Interviewer: What chemical problem does this site pose?

Designer: It mixes greasy side chains with acidic and basic ones, so a binder has to bury nonpolar surface without stranding charges away from water. The target is the transcription factor NusA N-terminal domain-containing protein from an Actinomycetota bacterium. All structures and binding effects here come from computation, not experiment.

Interviewer: Here is the target sequence: MKLGSDIKQAIESLALDKGVDVDSMYEALVSAFRSAYMRIPGAAEEARVTLDPDSGEITVYAQELDVDGNVIKEWEPDISDSDLEE

And here is the starting design, a helical minibinder of 92 residues: SEEYKEEYKELKEEFKEEFKELMEAAGIDDEELKEEAEEAFDELAEEAVEEDIDPDNLKAVFKIALAFMLMDLPKFVKLAMKELLKIIAKNQ

The two are predicted to dock like this:
Amino acid sequence: MKLGSDIKQAIESLALDKGVDVDSMYEALVSAFRSAYMRIPGAAEEARVTLDPDSGEITVYAQELDVDGNVIKEWEPDISDSDLEE
Amino acid sequence: SEEYKEEYKELKEEFKEEFKELMEAAGIDDEELKEEAEEAFDELAEEAVEEDIDPDNLKAVFKIALAFMLMDLPKFVKLAMKELLKIIAKNQ
Repeated sequence: MKLGSDIKQAIESLALDKGVDVDSMYEALVSAFRSAYMRIPGAAEEARVTLDPDSGEITVYAQELDVDGNVIKEWEPDISDSDLEE
Repeated sequence: SEEYKEEYKELKEEFKEEFKELMEAAGIDDEELKEEAEEAFDELAEEAVEEDIDPDNLKAVFKIALAFMLMDLPKFVKLAMKELLKIIAKNQ
């Protein structure tokens, strides 16, 4: 599928137009998706998000941390349209 | 501002049409998907009004939203793009 290349072009075009670092733009996107996940009722207390720049795939990893802040469990949560109703 | 409102209106209508064209090119005939995407562009324009987003930045966010909504849940993409607009607003 070529949508990943369209996503990459859109991100790189925005970074170029604004004179900002492409990596900073990717970081903002990842942060935005993480924030979106954290707003879903029932979301885990911690999460990390990855964006595959080649496929455009967003993956959310819900996390359980111990008292020292180490990740002890990680899973991909099930996100559905019904969970996203405001 | 009022001058931004007119630009936001033009942008959201442009991108609704572009998304429809992408659906047609992909062979997707899904009225619910189209309605969810249109609602997303409407809501993002409304968020841009609240955050006083530079129209060039809103256009860029719309390009990103367009690319993601065929691959991911439109409602999740919408929520993420609202968060992105808030991040952009803090840095304007």

Every replacement is in the binder, and each candidate is compared with the parent, the best design so far. What happens with A80K+E83A?

Designer: Predicted affinity decreases sharply. In the parent's helix 4, A80 rests against target F33, while E83 touches target A32 and S35 and forms a salt bridge with target R39. Lysine may crowd a nonpolar spot, and alanine cannot keep the bridge. The candidate has no reliable modelled pose, however, so neither explanation can be checked.

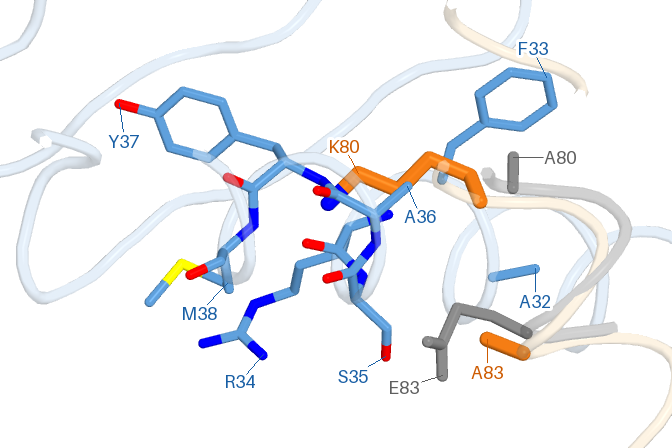
A80K+E83A laid onto the parent's pose near target A32, F33 and S35, with old side chains gray, new ones orange and target residues blue. Throughout, dashed lines are the polar contacts of just the one model drawn; the description keeps to bonds found in a majority of the models.

Interviewer: What about N57D+L84F?

Designer: Predicted affinity increases, and this becomes the parent. In helix 4, leucine 84 reaches only target A28, whereas phenylalanine spans target L14, M25, A28, L29 and A32. In helix 3, the asparagine at 57 grazes the target, but aspartate meets its L14 and pairs with its K18, despite the nearby acidic D17. Either better packing or the salt bridge could be responsible.

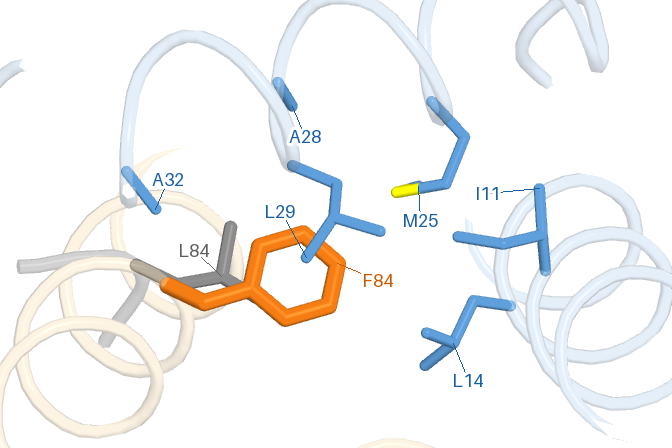
L84F among target I11, L14, M25, A28, L29 and A32.

Interviewer: And F84R+I88M?

Designer: There is a large decrease in predicted affinity. Arginine gives up the ring's hydrophobic patch and only brushes target A28, while methionine loses the isoleucine's contact with target L14. A charge probably suits this greasy surface poorly, though the two effects are not separated.

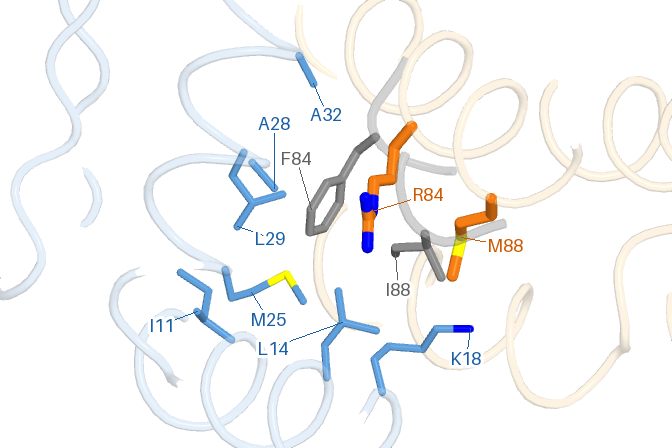
F84R+I88M near target L14, M25, A28 and L29.

Interviewer: How does M71T+L73H fare?

Designer: Predicted affinity is about the same, so the parent stays. Threonine, at the end of helix 3, loses the methionine's contacts with target L3 and E57. In the following loop, histidine trades packing against target S80 and D81 for a hydrogen bond to the backbone of target I79. The changes may offset each other, or both may matter little.

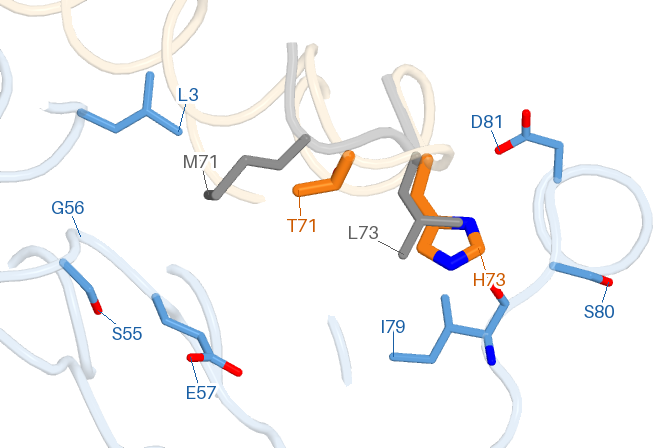
M71T+L73H beside target L3, E57, I79, S80 and D81.

Interviewer: What does D57E+K75N do?

Designer: It leaves predicted affinity essentially unchanged. Glutamate preserves the salt bridge to target K18. Early in helix 4, asparagine gives up the lysine's bridge to target E85 but adds hydrogen bonds to target D81. One set of polar contacts seems about as useful as the other.

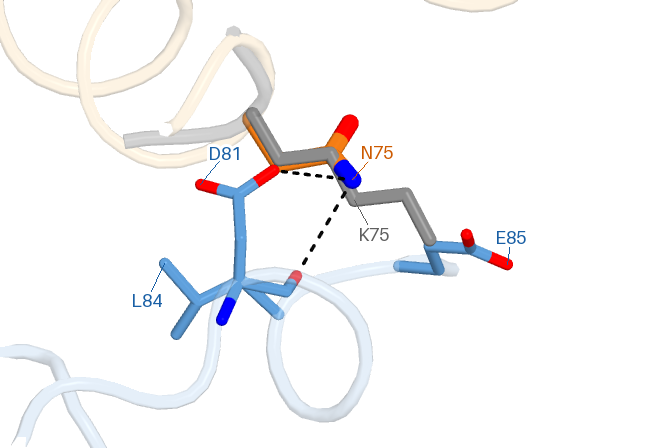
K75N beside target D81, L84 and E85.

Interviewer: And A60N on its own?

Designer: Predicted affinity increases, and the replacement is carried forward. This helix 3 position lies against target A10 and L14 both before and after. Elsewhere, binder L22 picks up target M1 and binder L70 regains target L3. The larger side chain may adjust how the binder sits, but its own contacts do not explain the gain.

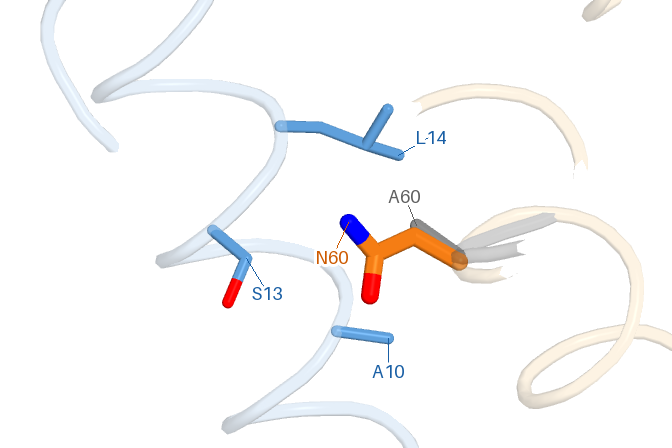
A60N next to target A10, S13 and L14.

Interviewer: What comes of K63R?

Designer: No real change in predicted affinity. The helix 3 lysine hardly reaches target A10; arginine lies against it and hydrogen-bonds to target Q9. Such a bond competes with water, which may be why it adds so little.

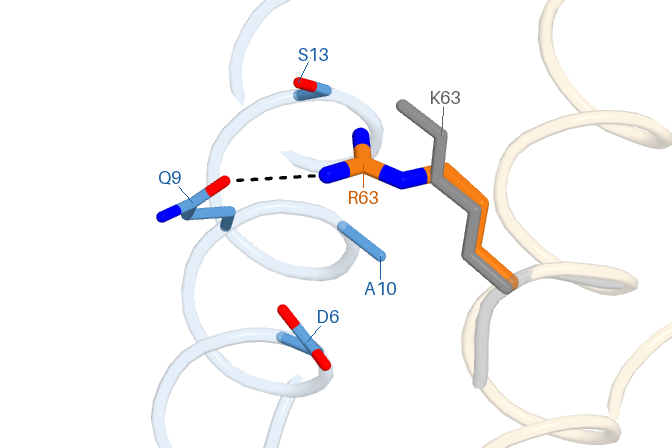
K63R near target D6, Q9, A10 and S13.

Interviewer: What is the effect of F68N?

Designer: Predicted affinity decreases. From helix 3, the phenylalanine fits among target I7, L29, F33, L51 and I58, while asparagine makes only glancing contact. A small polar amide presumably leaves this hydrophobic pocket underfilled.

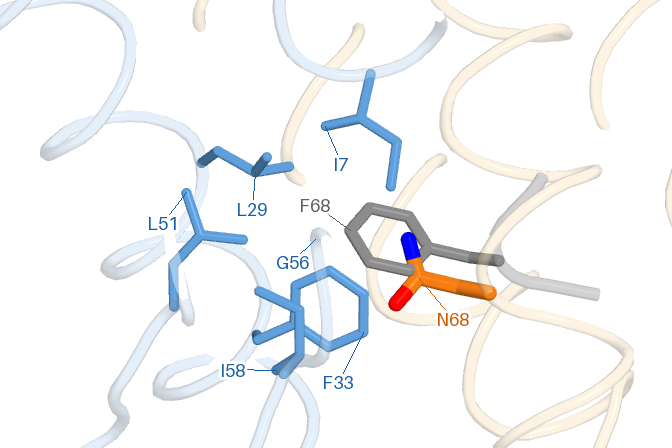
F68N among target I7, L29, F33, L51 and I58.

Interviewer: How about V61M?

Designer: This candidate's predicted affinity decreases. Methionine presses against target L14, which the helix 3 valine only skims, and binder M71 loses its contact with target G56. A longer side chain may nudge the helix out of place, though the contacts give no clear cause.

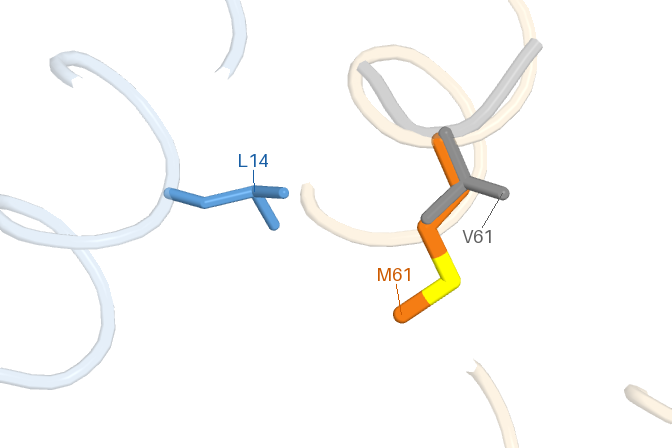
V61M beside target L14.

Interviewer: And L73V?

Designer: Predicted affinity holds roughly steady. The loop leucine touches target I79, S80 and L84, and valine touches target D81 instead. That suggests these particular leucine contacts are dispensable.

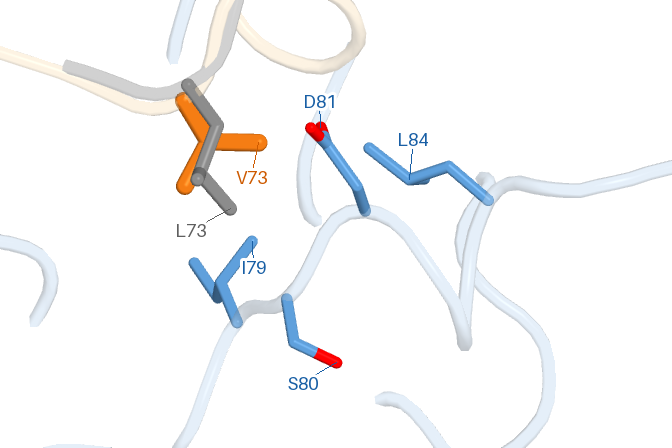
L73V near target I79, S80, D81 and L84.

Interviewer: Where does E83D leave things?

Designer: With a decrease in predicted affinity. Aspartate keeps the bridge to target R39 and hydrogen-bonds to target S35, but binder F84 and I87 both lose contact with target A32. The shorter acid may reach its partners at the expense of neighboring packing in helix 4.

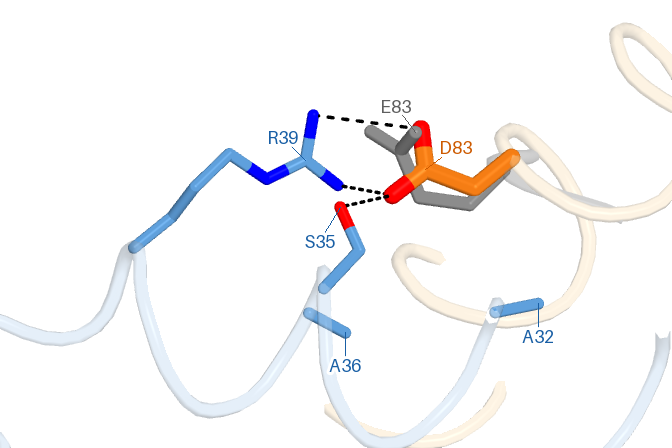
E83D beside target A32, S35, A36 and R39.

Interviewer: What happens with D57N+F76W?

Designer: Predicted affinity decreases steeply, and the pose shifts. Asparagine forfeits the salt bridge to target K18. In helix 4, F76 nestles among target F33, A36, Y37, I40, V60, I79 and L84; tryptophan keeps most of these but exchanges target L84 for D81. Its bulk may force the shift, although the lost charge could also contribute.

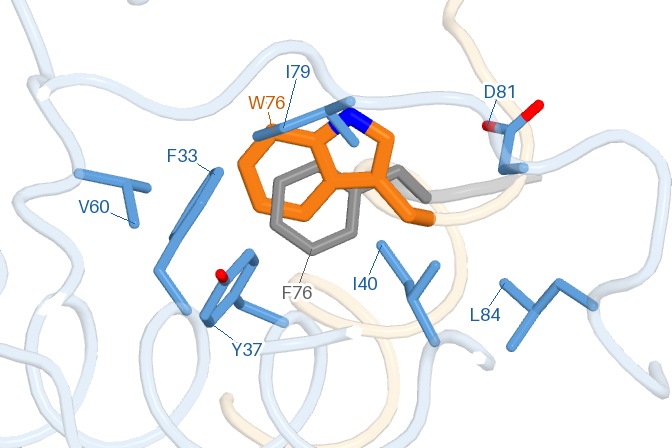
F76W among target F33, Y37, I40, V60, I79 and D81.

Interviewer: And F76I alone?

Designer: Predicted affinity decreases. Of the ring's partners, isoleucine retains only target A36 and I40, losing the aromatic F33 and Y37 among others. Being hydrophobic is apparently not enough here: the pocket seems to suit phenylalanine's reach and flat shape.

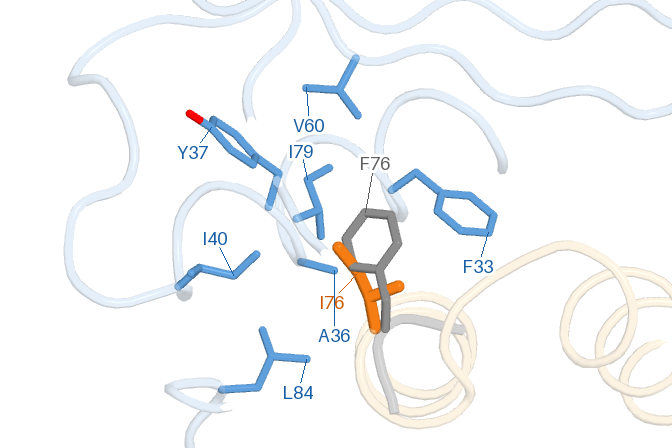
F76I among target F33, A36, Y37, I40, V60 and I79.

Interviewer: What do you get from V61R+K63R?

Designer: A large decrease in predicted affinity. The original residues lightly touch target L14 and A10, and neither arginine finds a lasting contact. Since K63R alone is neutral, suspicion falls on position 61 or on the combination. Together with V61M, this suggests that long side chains fit poorly at 61.

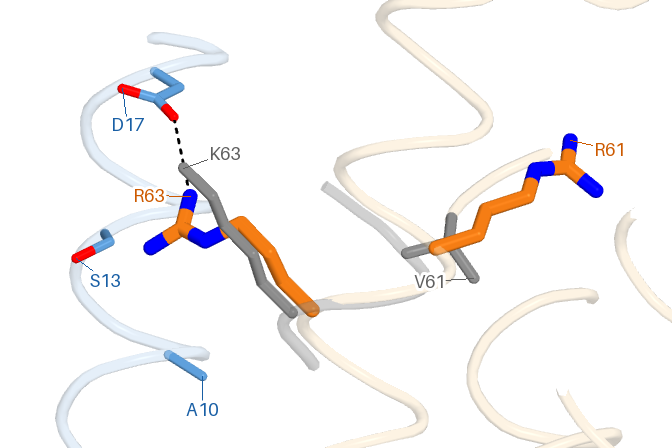
V61R+K63R near target A10, S13 and D17, with the old binder laid onto the new pose.

Interviewer: How does E32K+D72M turn out?

Designer: Predicted affinity increases, making this the new parent. In helix 2, glutamate 32 sits near the like-charged target D81, and lysine turns that pairing into a salt bridge. In the loop, aspartate 72 scarcely meets target I58, whereas methionine settles against both it and target F33. Both changes make chemical sense, and neither can claim the gain alone.

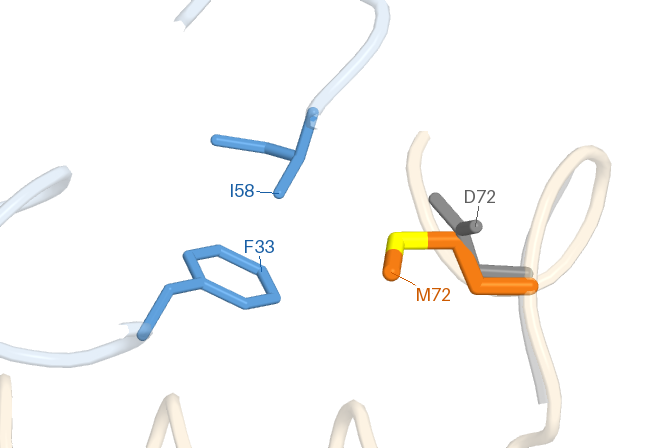
D72M beside target F33 and I58.

Interviewer: What about L22F?

Designer: Predicted affinity hardly moves. The helix 1 leucine touches target M1, and phenylalanine holds no consistent contact. That touch at the tip of the target chain probably contributes little.

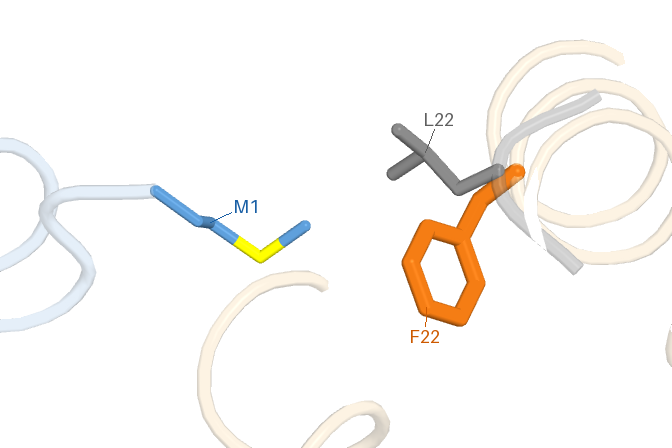
L22F near target M1.

Interviewer: And L73H+F84W?

Designer: Here predicted affinity decreases. Histidine keeps the leucine's contact with target L84, drops S80 and hydrogen-bonds to D81. Tryptophan covers the same patch as phenylalanine and adds a hydrogen bond to the backbone of target M25, but binder I64, E83 and I88 each lose a contact. Position 73 tolerates change in earlier candidates, so crowding by the larger ring is plausible, though unproven.

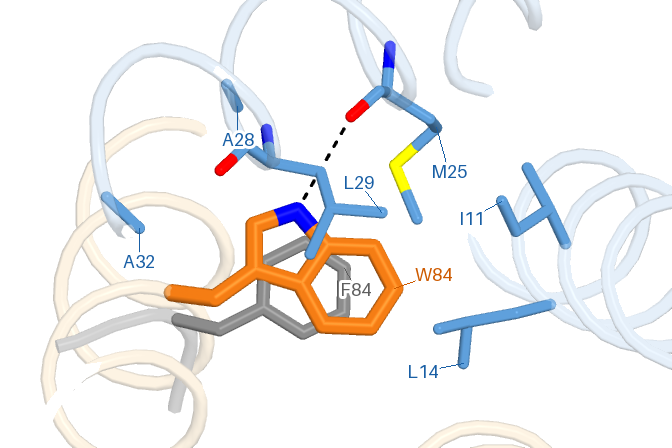
F84W among target I11, L14, M25, A28, L29 and A32.

Interviewer: What does E24A+K75P give?

Designer: Much the same predicted affinity as the parent. Position 24 in helix 1 stays clear of the target either way, and proline touches target L84 just as lysine does. Proline is often tolerated near the start of a helix, and the positive charge at 75 appears unnecessary.

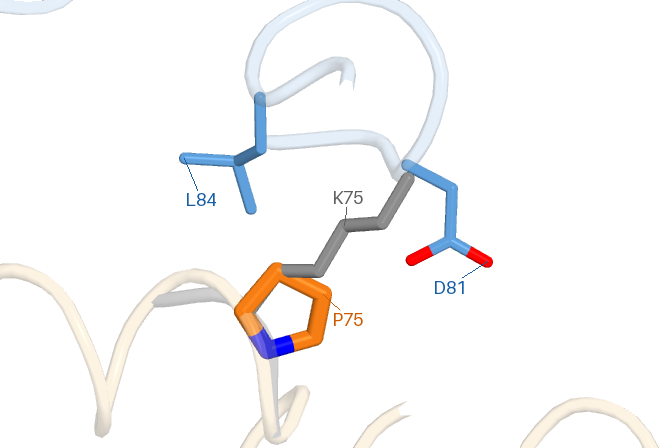
K75P near target D81 and L84.

Interviewer: And F68W?

Designer: Predicted affinity is about level, so the parent stands. Tryptophan keeps the phenylalanine's contacts with target I7, L29, F33 and I58, reaches target L51 and hydrogen-bonds to the backbone of target G56. The pocket seems to accept either aromatic ring without rewarding the extra size.

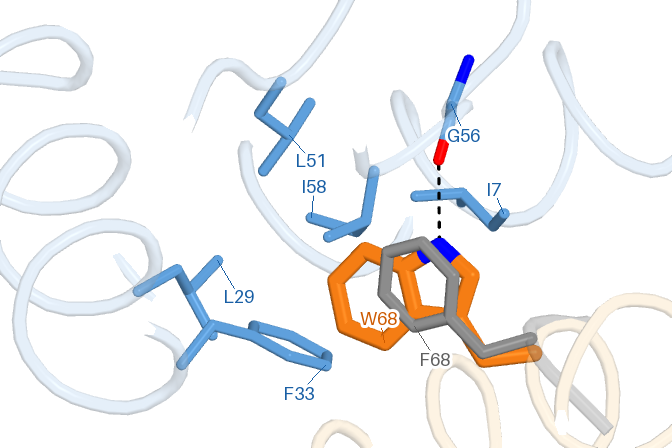
F68W among target I7, L29, F33, L51, G56 and I58.

Interviewer: Which design comes out best overall?

Designer: The one carrying E32K+N57D+A60N+D72M+L84F. Its predicted affinity is far higher than the starting design's, and its interface is modelled with confidence.

Its sequence is: SEEYKEEYKELKEEFKEEFKELMEAAGIDDEKLKEEAEEAFDELAEEAVEEDIDPDDLKNVFKIALAFMLMMLPKFVKLAMKEFLKIIAKNQ

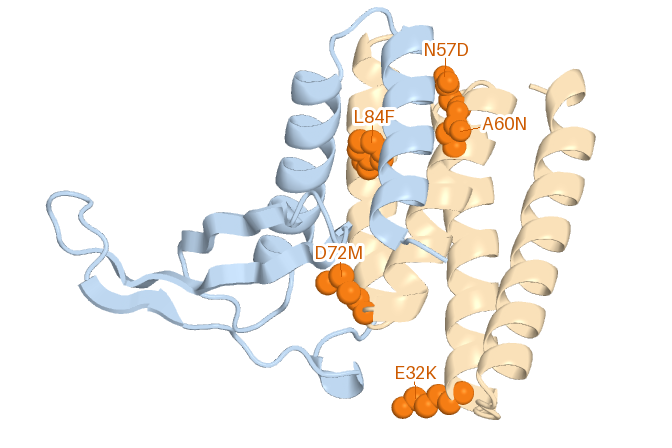
The whole final complex, with the target pale blue, the binder pale orange and side chains that differ from the start as orange spheres.

Interviewer: So what does this target want from a binder?

Designer: The predictions favor a hydrophobic face on helices 3 and 4, built around three aromatic residues. Binder 68 takes phenylalanine or tryptophan against target I7, L29, F33 and I58. Binder 76 does best as phenylalanine, among target F33, Y37, I40 and their neighbors. So does binder 84, over target L14, M25 and L29, though that evidence comes from paired replacements.

Around this core, they favor asparagine over alanine at binder 60 and glutamate over aspartate at 83, facing target R39. With less certainty, they also favor an acid at 57 for target K18, lysine at 32 for target D81, and methionine at 72 for target F33 and I58. Binder 22, 63, 73 and 75 show some latitude.

They count against small polar or charged residues in the aromatic sites, long side chains at 61, and probably lysine at 80 and tryptophan at 76 or 84. An added hydrogen bond is not enough by itself to raise predicted affinity, particularly when the surrounding packing suffers.